# A nanobody against a Mesorhizobium nuclear transport factor 2 family protein

The target is a nuclear transport factor 2 family protein from Mesorhizobium sp., or possibly one domain of it. The site spans two helical stretches, nearby strands and a few loop residues.

Target sequence: MEAQVRKLFERYEQQLAGDADMDEVASAYACAFIAASPAGVMVGKNDDQLRQVMEQGYAHYRAIGMKEMRIRAVRVSPIDEHHCVAHVAWTSSYARKDRPDVTIDFDVHYLVQKLGGEPKIFGWVSGDEQEVLRKHGVV

Starting nanobody: QVQLVESGGGLVQAGGSLRLSCAASGSISRIFYSGWYRQAPGKQRELVAAITSDDIIVYADSVKGRFTLSRDNAKNTVYLQMNSLKPEDTAVYYCNVYNFWYYWGQGTQVTVSS

Numbering runs sequentially along each chain and follows no antibody scheme. All structures and binding effects here are computed, not measured. Each variant is built on and compared with the baseline, the best design so far, and its substitutions carry forward only if it becomes the new baseline.

## The CDR3 aromatics and CDR1

The first variant combines Y98E and W101Q in CDR3. Binder Y98 only grazes target M42, while W101 lies against target V53, G57, Y58 and Y61 and hydrogen-bonds to the V53 backbone. With these substitutions, the complex is predicted to form far less readily. No reliable pose emerges. Glutamine probably cannot replace a broad ring on this helix, though the new charge at 98 may also hurt.

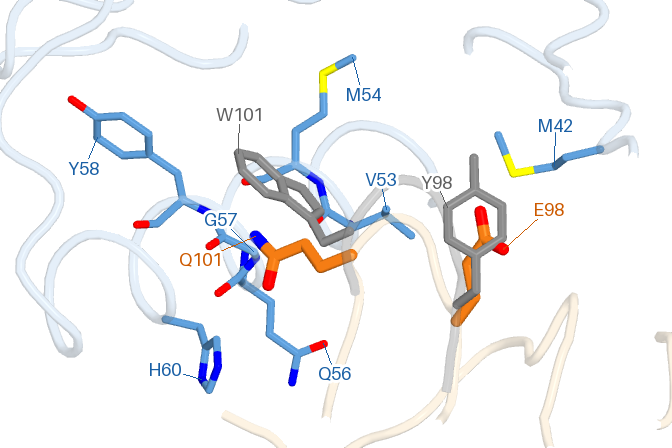
W101Q and Y98E overlaid on the baseline pose near target M42, V53, G57 and Y58, with old side chains gray, new ones orange and target residues blue. Each close-up shows one of several predicted models, with close polar atoms joined by dashes; the discussion ignores those that don't recur across predictions.

F32V and F100M replace two phenylalanines. In CDR1, F32 covers target G40, V41 and M42, while F100 contacts target Y29, M42, M54 and W124. Predicted binding is down against the baseline. Valine keeps only M42. Methionine loses target Y29 but adds L50 and V53, so the cost may lie in poorer shape matching or in the shrinkage at 32.

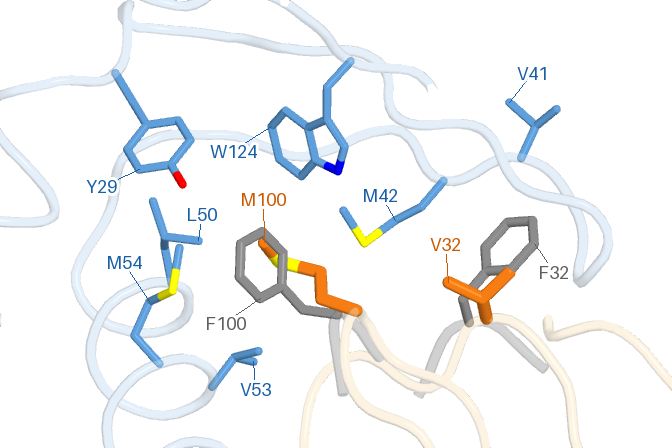
F100M and F32V among target Y29, V41, M42, M54 and W124.

R30H comes with W101N, which replaces the tryptophan on the helix. Binder R30 forms a salt bridge with target D47, hydrogen-bonds to Q49 and the K45 backbone, and rests on Q49 and V53. The pair makes predicted binding much weaker. The model cannot place the binder reliably, plausibly because a small amide leaves the helix uncovered while histidine lacks arginine's reach.

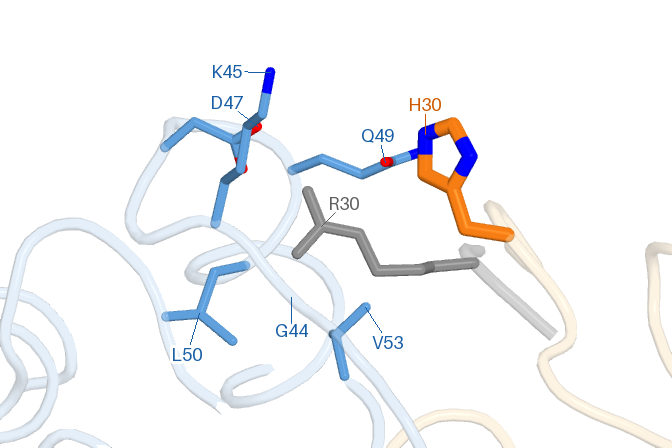
R30H overlaid on the baseline pose beside target K45, D47, Q49 and V53.

R30M and F32D alter CDR1 alone, where the arginine pairs with target D47 and the phenylalanine covers target G40 to M42. This complex is expected to form less readily, and its pose is uncertain. Methionine cannot make a salt bridge, and aspartate would be costly to bury against a nonpolar surface. Either could be responsible.

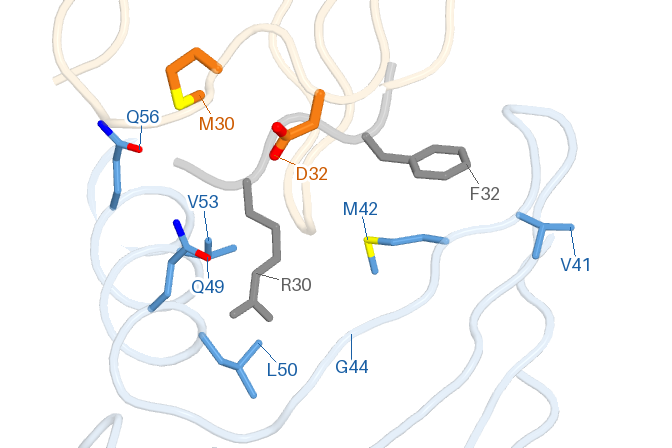
R30M and F32D overlaid on the baseline pose near target V41, M42, Q49 and V53.

Next are F100L and Y102I. Binder F100 sits by target M42 and W124, while Y102 leans on target Q130 and hydrogen-bonds to Y61 through its backbone. Modelled binding falls below the baseline. Leucine contacts target F33, M42, V53 and W124. Isoleucine retains Q130, which binder W104 now also packs against, but the backbone bond disappears. Its branching may disturb the loop, and position 100 may prefer a ring.

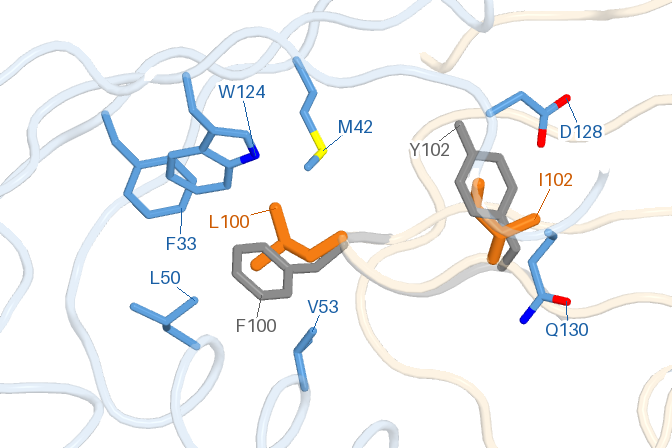
F100L and Y102I with target F33, M42, V53, W124 and Q130.

R30Y and Y102S replace the partner of target D47 and the ring on target Q130. They leave predicted binding about the same, so the baseline stands. The pose shifts, and binder S27 loses its bond to target Q56. Y30 spreads over target F33, M42, G44, Q49, L50 and V53, keeping the K45 backbone bond. S102 hydrogen-bonds to target Q130 and, through its backbone, to H60 and Y61. Evidently the salt bridge is dispensable when other contacts compensate.

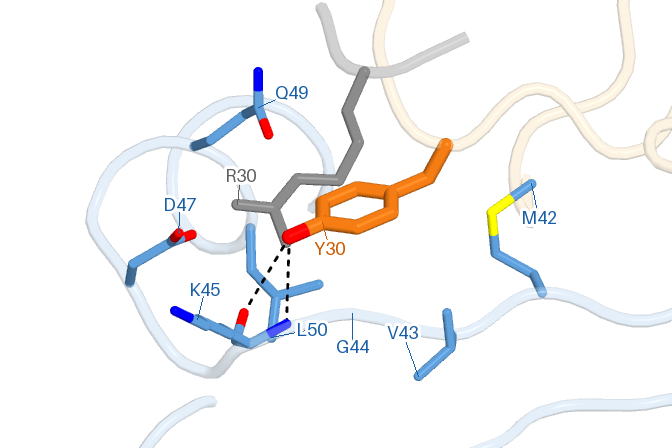
R30Y beside target M42, G44, K45, D47, Q49 and L50.

W101F and Y102W change neighboring rings, the first on the target helix from V53 to Y61 and the second on target Q130. The complex is predicted to form more readily, and this variant becomes the baseline. F101 gives up the hydrogen bond to target V53 but keeps the packing and adds M54. W102 contacts target A39, E129 and Q130, with backbone bonds to H60 and Y61. Binder Y37 and N96 gain hydrogen bonds to target Q130, and binder S53 gains one to the target V41 backbone. Together, the rings seem to seat the whole nanobody better.

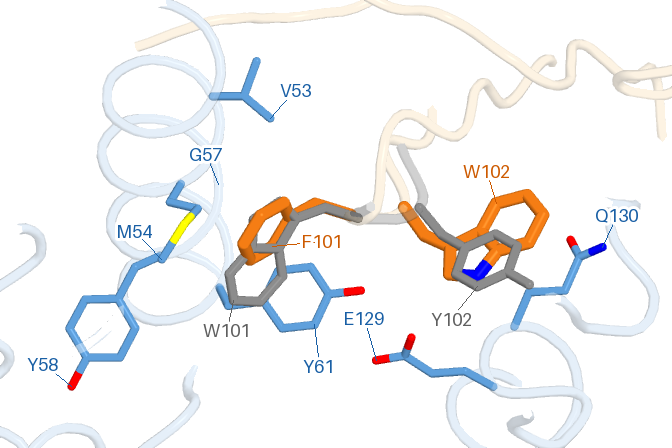
W101F and Y102W with target V53, M54, Y58, Y61, E129 and Q130.

## The CDR1 edge and the flanks of CDR3

I28V and S29G trim two CDR1 residues. Binder I28 brushes target Q56, and S29 brushes target Q49 and V53. Predicted binding goes up, and both substitutions join the baseline. The new residues remain marginal, with V28 now near target V53. Binder Y33 gains a hydrogen bond to target Q130, while R30 lets go of target Q49. The contacts do not clearly explain the gain, though smaller residues may let the loop relax.

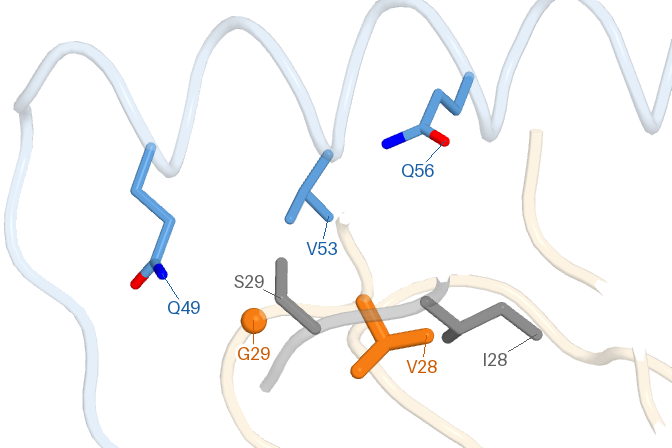
S29G and I28V near target Q49, V53 and Q56.

R30L is paired with Y103D. By now binder R30 only skims target V43, while Y103 rests on target H60. These substitutions make computed binding much weaker, with no dependable pose. Since the arginine has so little contact, exchanging the ring at 103 for a short, charged side chain is the likelier cause.

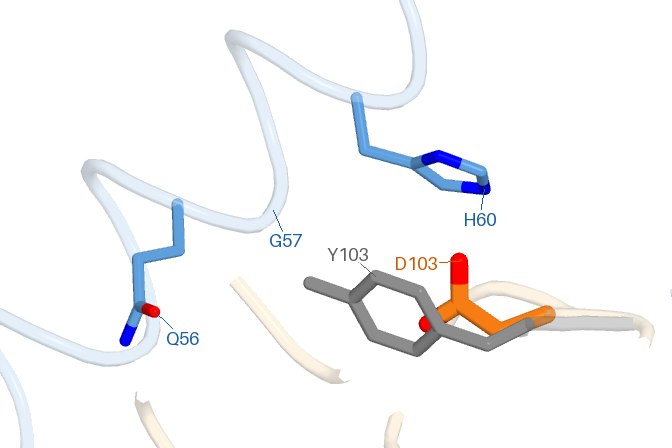
Y103D overlaid on the baseline pose beside target Q56, G57 and H60.

G29F and N99S affect two peripheral residues: binder G29 lies near target Q49 and V53, and N99 just reaches target V53. The complex is expected to form far less readily, and the binder finds no convincing placement. Such faint contacts cannot explain the loss. A bulky residue at 29 may distort CDR1, or N99 may help shape CDR3.

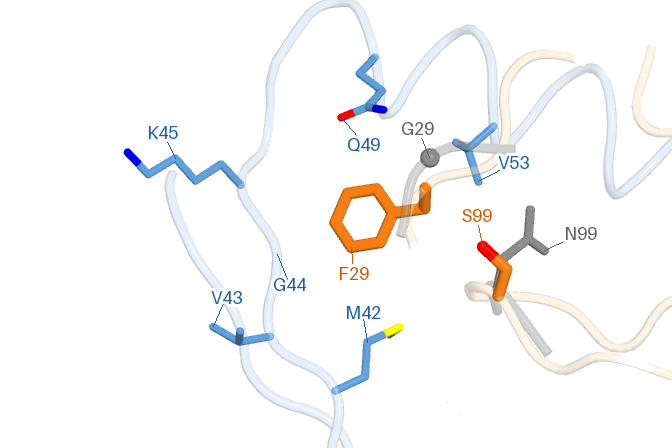
G29F and N99S near target M42, V43, Q49 and V53.

## The helix face from V53 to Y61

F101A and Y103H shrink both side chains on this face. Binder F101 contacts target V53, M54, G57, Y58 and Y61, and Y103 contacts target H60. Predicted binding drops sharply from the baseline. No pose is trustworthy. Alanine probably leaves a gap against the helix, and histidine offers a smaller, more polar ring at 103.

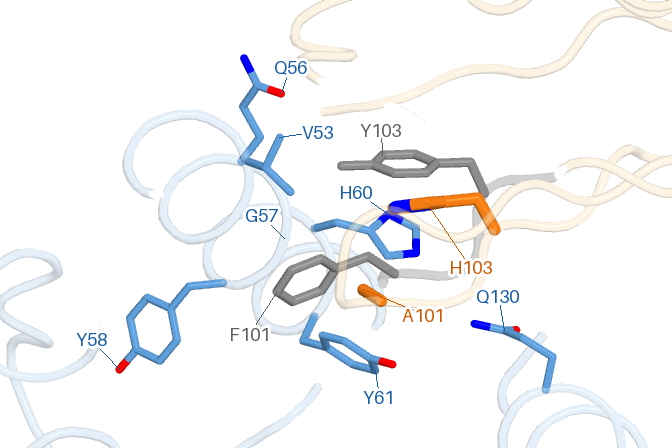
F101A and Y103H with target V53, G57, Y58, H60 and Y61.

Y33W accompanies F101L. Binder Y33 touches target A39 and hydrogen-bonds to Q130, while F101 spans the helix face. The pair makes modelled binding much weaker. The nanobody docks differently, with W33 on target H60, Q130 and V139, and L101 on target M42, L50 and V53. Leucine may hold the original site poorly, or the larger ring at 33 may force the move.

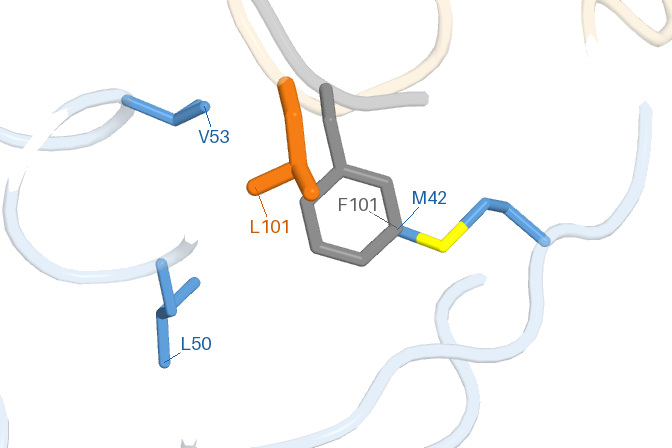
F101L near target M42, L50 and V53, with the old binder overlaid on the new pose.

G29A adds a methyl group near target Q49 and V53, and F101I puts a branched chain in place of the ring on the helix. The complex is predicted to form far less readily, without a settled pose. Hydrophobicity alone seems insufficient at 101, although losing the glycine's backbone freedom could contribute.

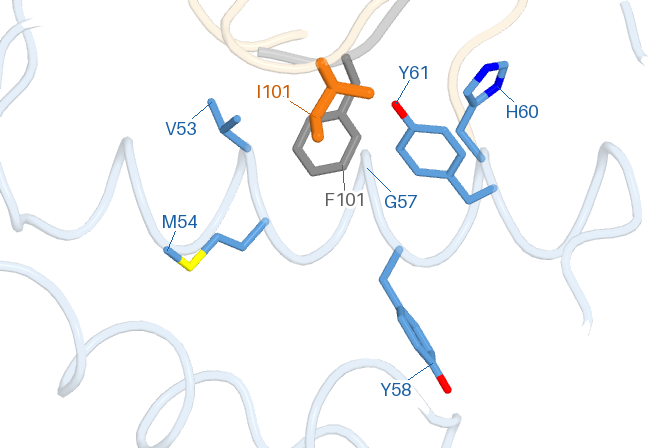
F101I with target V53, M54, G57, Y58 and Y61.

## CDR2 and the surface around A39 and M42

T52N and V58K both lie in CDR2. Binder T52 rests on target G40, and V58 has no consistent target contact. Computed binding is up, making this variant the baseline. N52 only grazes target A39, and K58 still makes no lasting contact. Binder Y37 now packs against target Q130, while Y33 loses its hydrogen bond there. The contacts offer no clear explanation, so the effect may be indirect.

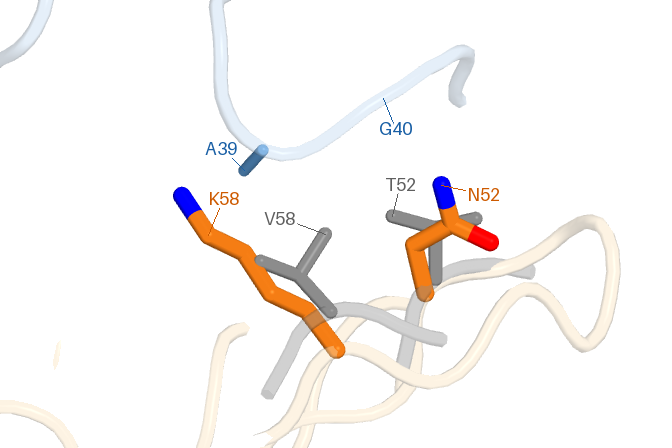
T52N and V58K shown with target A39 and G40.

F32L and Y98R replace two rings that share target M42, with binder F32 also touching target V43 and Y98 also touching target A39. They make predicted binding much weaker. L32 runs along target A39 to M42, and R98 hydrogen-bonds to target S37 and S126. Binder R45, F100 and Y103 also gain contacts. These additions apparently cannot repay the lost aromatic packing or the cost of burying a charge.

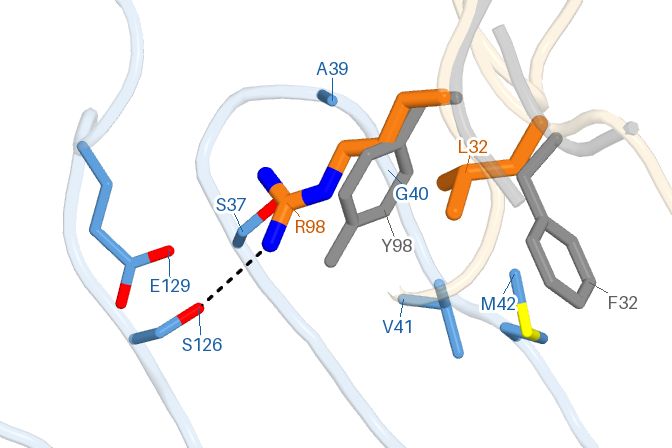
F32L and Y98R among target S37, A39, V41, M42 and S126.

S53G is combined with F101L. Binder S53 hydrogen-bonds to the target V41 backbone, and F101 covers the helix. The complex is expected to form far less readily. G53 loses contact, and L101 keeps target G57, Y58 and Y61 but misses V53 and M54. Binder S27 and Y37 release target Q56 and Q130, respectively, despite some gains by binder Q44 and F100. The interface probably loosens at several points.

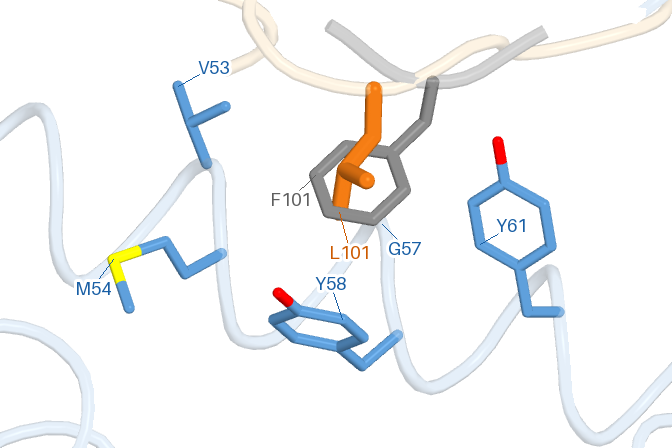
F101L against target V53, M54, G57, Y58 and Y61.

Y98F and Y103W exchange tyrosines for other aromatics. Binder Y98 contacts target A39 and M42, and Y103 contacts target H60. Predicted binding falls far below the baseline. F98 keeps only M42, while W103 keeps H60 and adds target Q56. These modest differences do not account for so large a loss, but a ring alone evidently does not suffice at one or both positions.

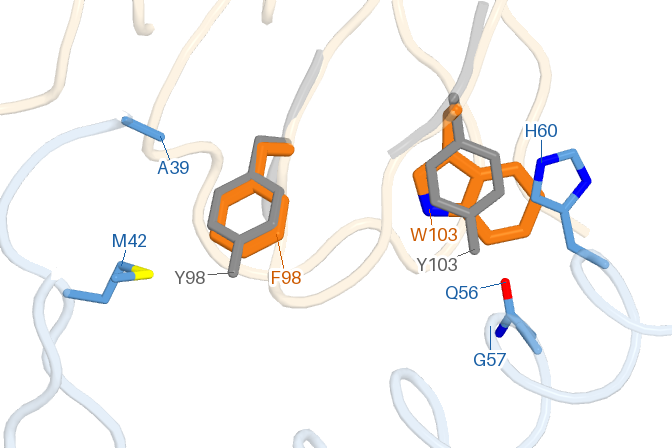
Y103W and Y98F with target A39, M42, Q56 and H60.

## The resulting complex

The best design carries I28V, S29G, T52N, V58K, W101F and Y102W. It is predicted to bind far better than the starting nanobody, with a confidently modelled interface.

Final sequence: QVQLVESGGGLVQAGGSLRLSCAASGSVGRIFYSGWYRQAPGKQRELVAAINSDDIIKYADSVKGRFTLSRDNAKNTVYLQMNSLKPEDTAVYYCNVYNFFWYWGQGTQVTVSS

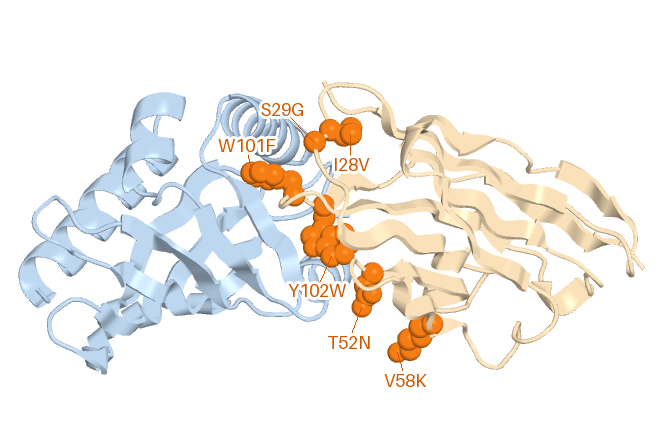
The whole final complex, with the target pale blue, the binder pale orange and side chains that differ from the start as orange spheres.

## What this target wants

The predictions favor an aromatic CDR3 bridging the target's helices and strands. Because substitutions come in pairs, preferences at single positions are inferences. The clearest is at binder position 101, where a flat ring covers target V53, M54, G57, Y58 and Y61. Phenylalanine paired with W102 does best, and every variant with a nonaromatic residue at 101 has much weaker predicted binding.

Binder F100 fits against target F33, M42 and W124, with F32 and Y98 also gathered around M42. W102 packs on target A39, E129 and Q130 while its backbone bonds to H60 and Y61, and Y103 covers target H60. Hydrogen bonds run from binder Y37 and N96 to target Q130, from binder S53 to target V41, and from binder Q1 and S27 to target Q56. Framework W104 rests on target Q130, L133 and V139.

At the edges, the predictions favor small residues at binder 28 and 29 and accept polar ones at 52 and 58, with no apparent need for a salt bridge to target D47. They argue against enlarging G29, replacing the rings at 32, 100 or 101 with aliphatic or polar side chains, and exchanging the tyrosines at 98 and 103 for charged residues or even other aromatics.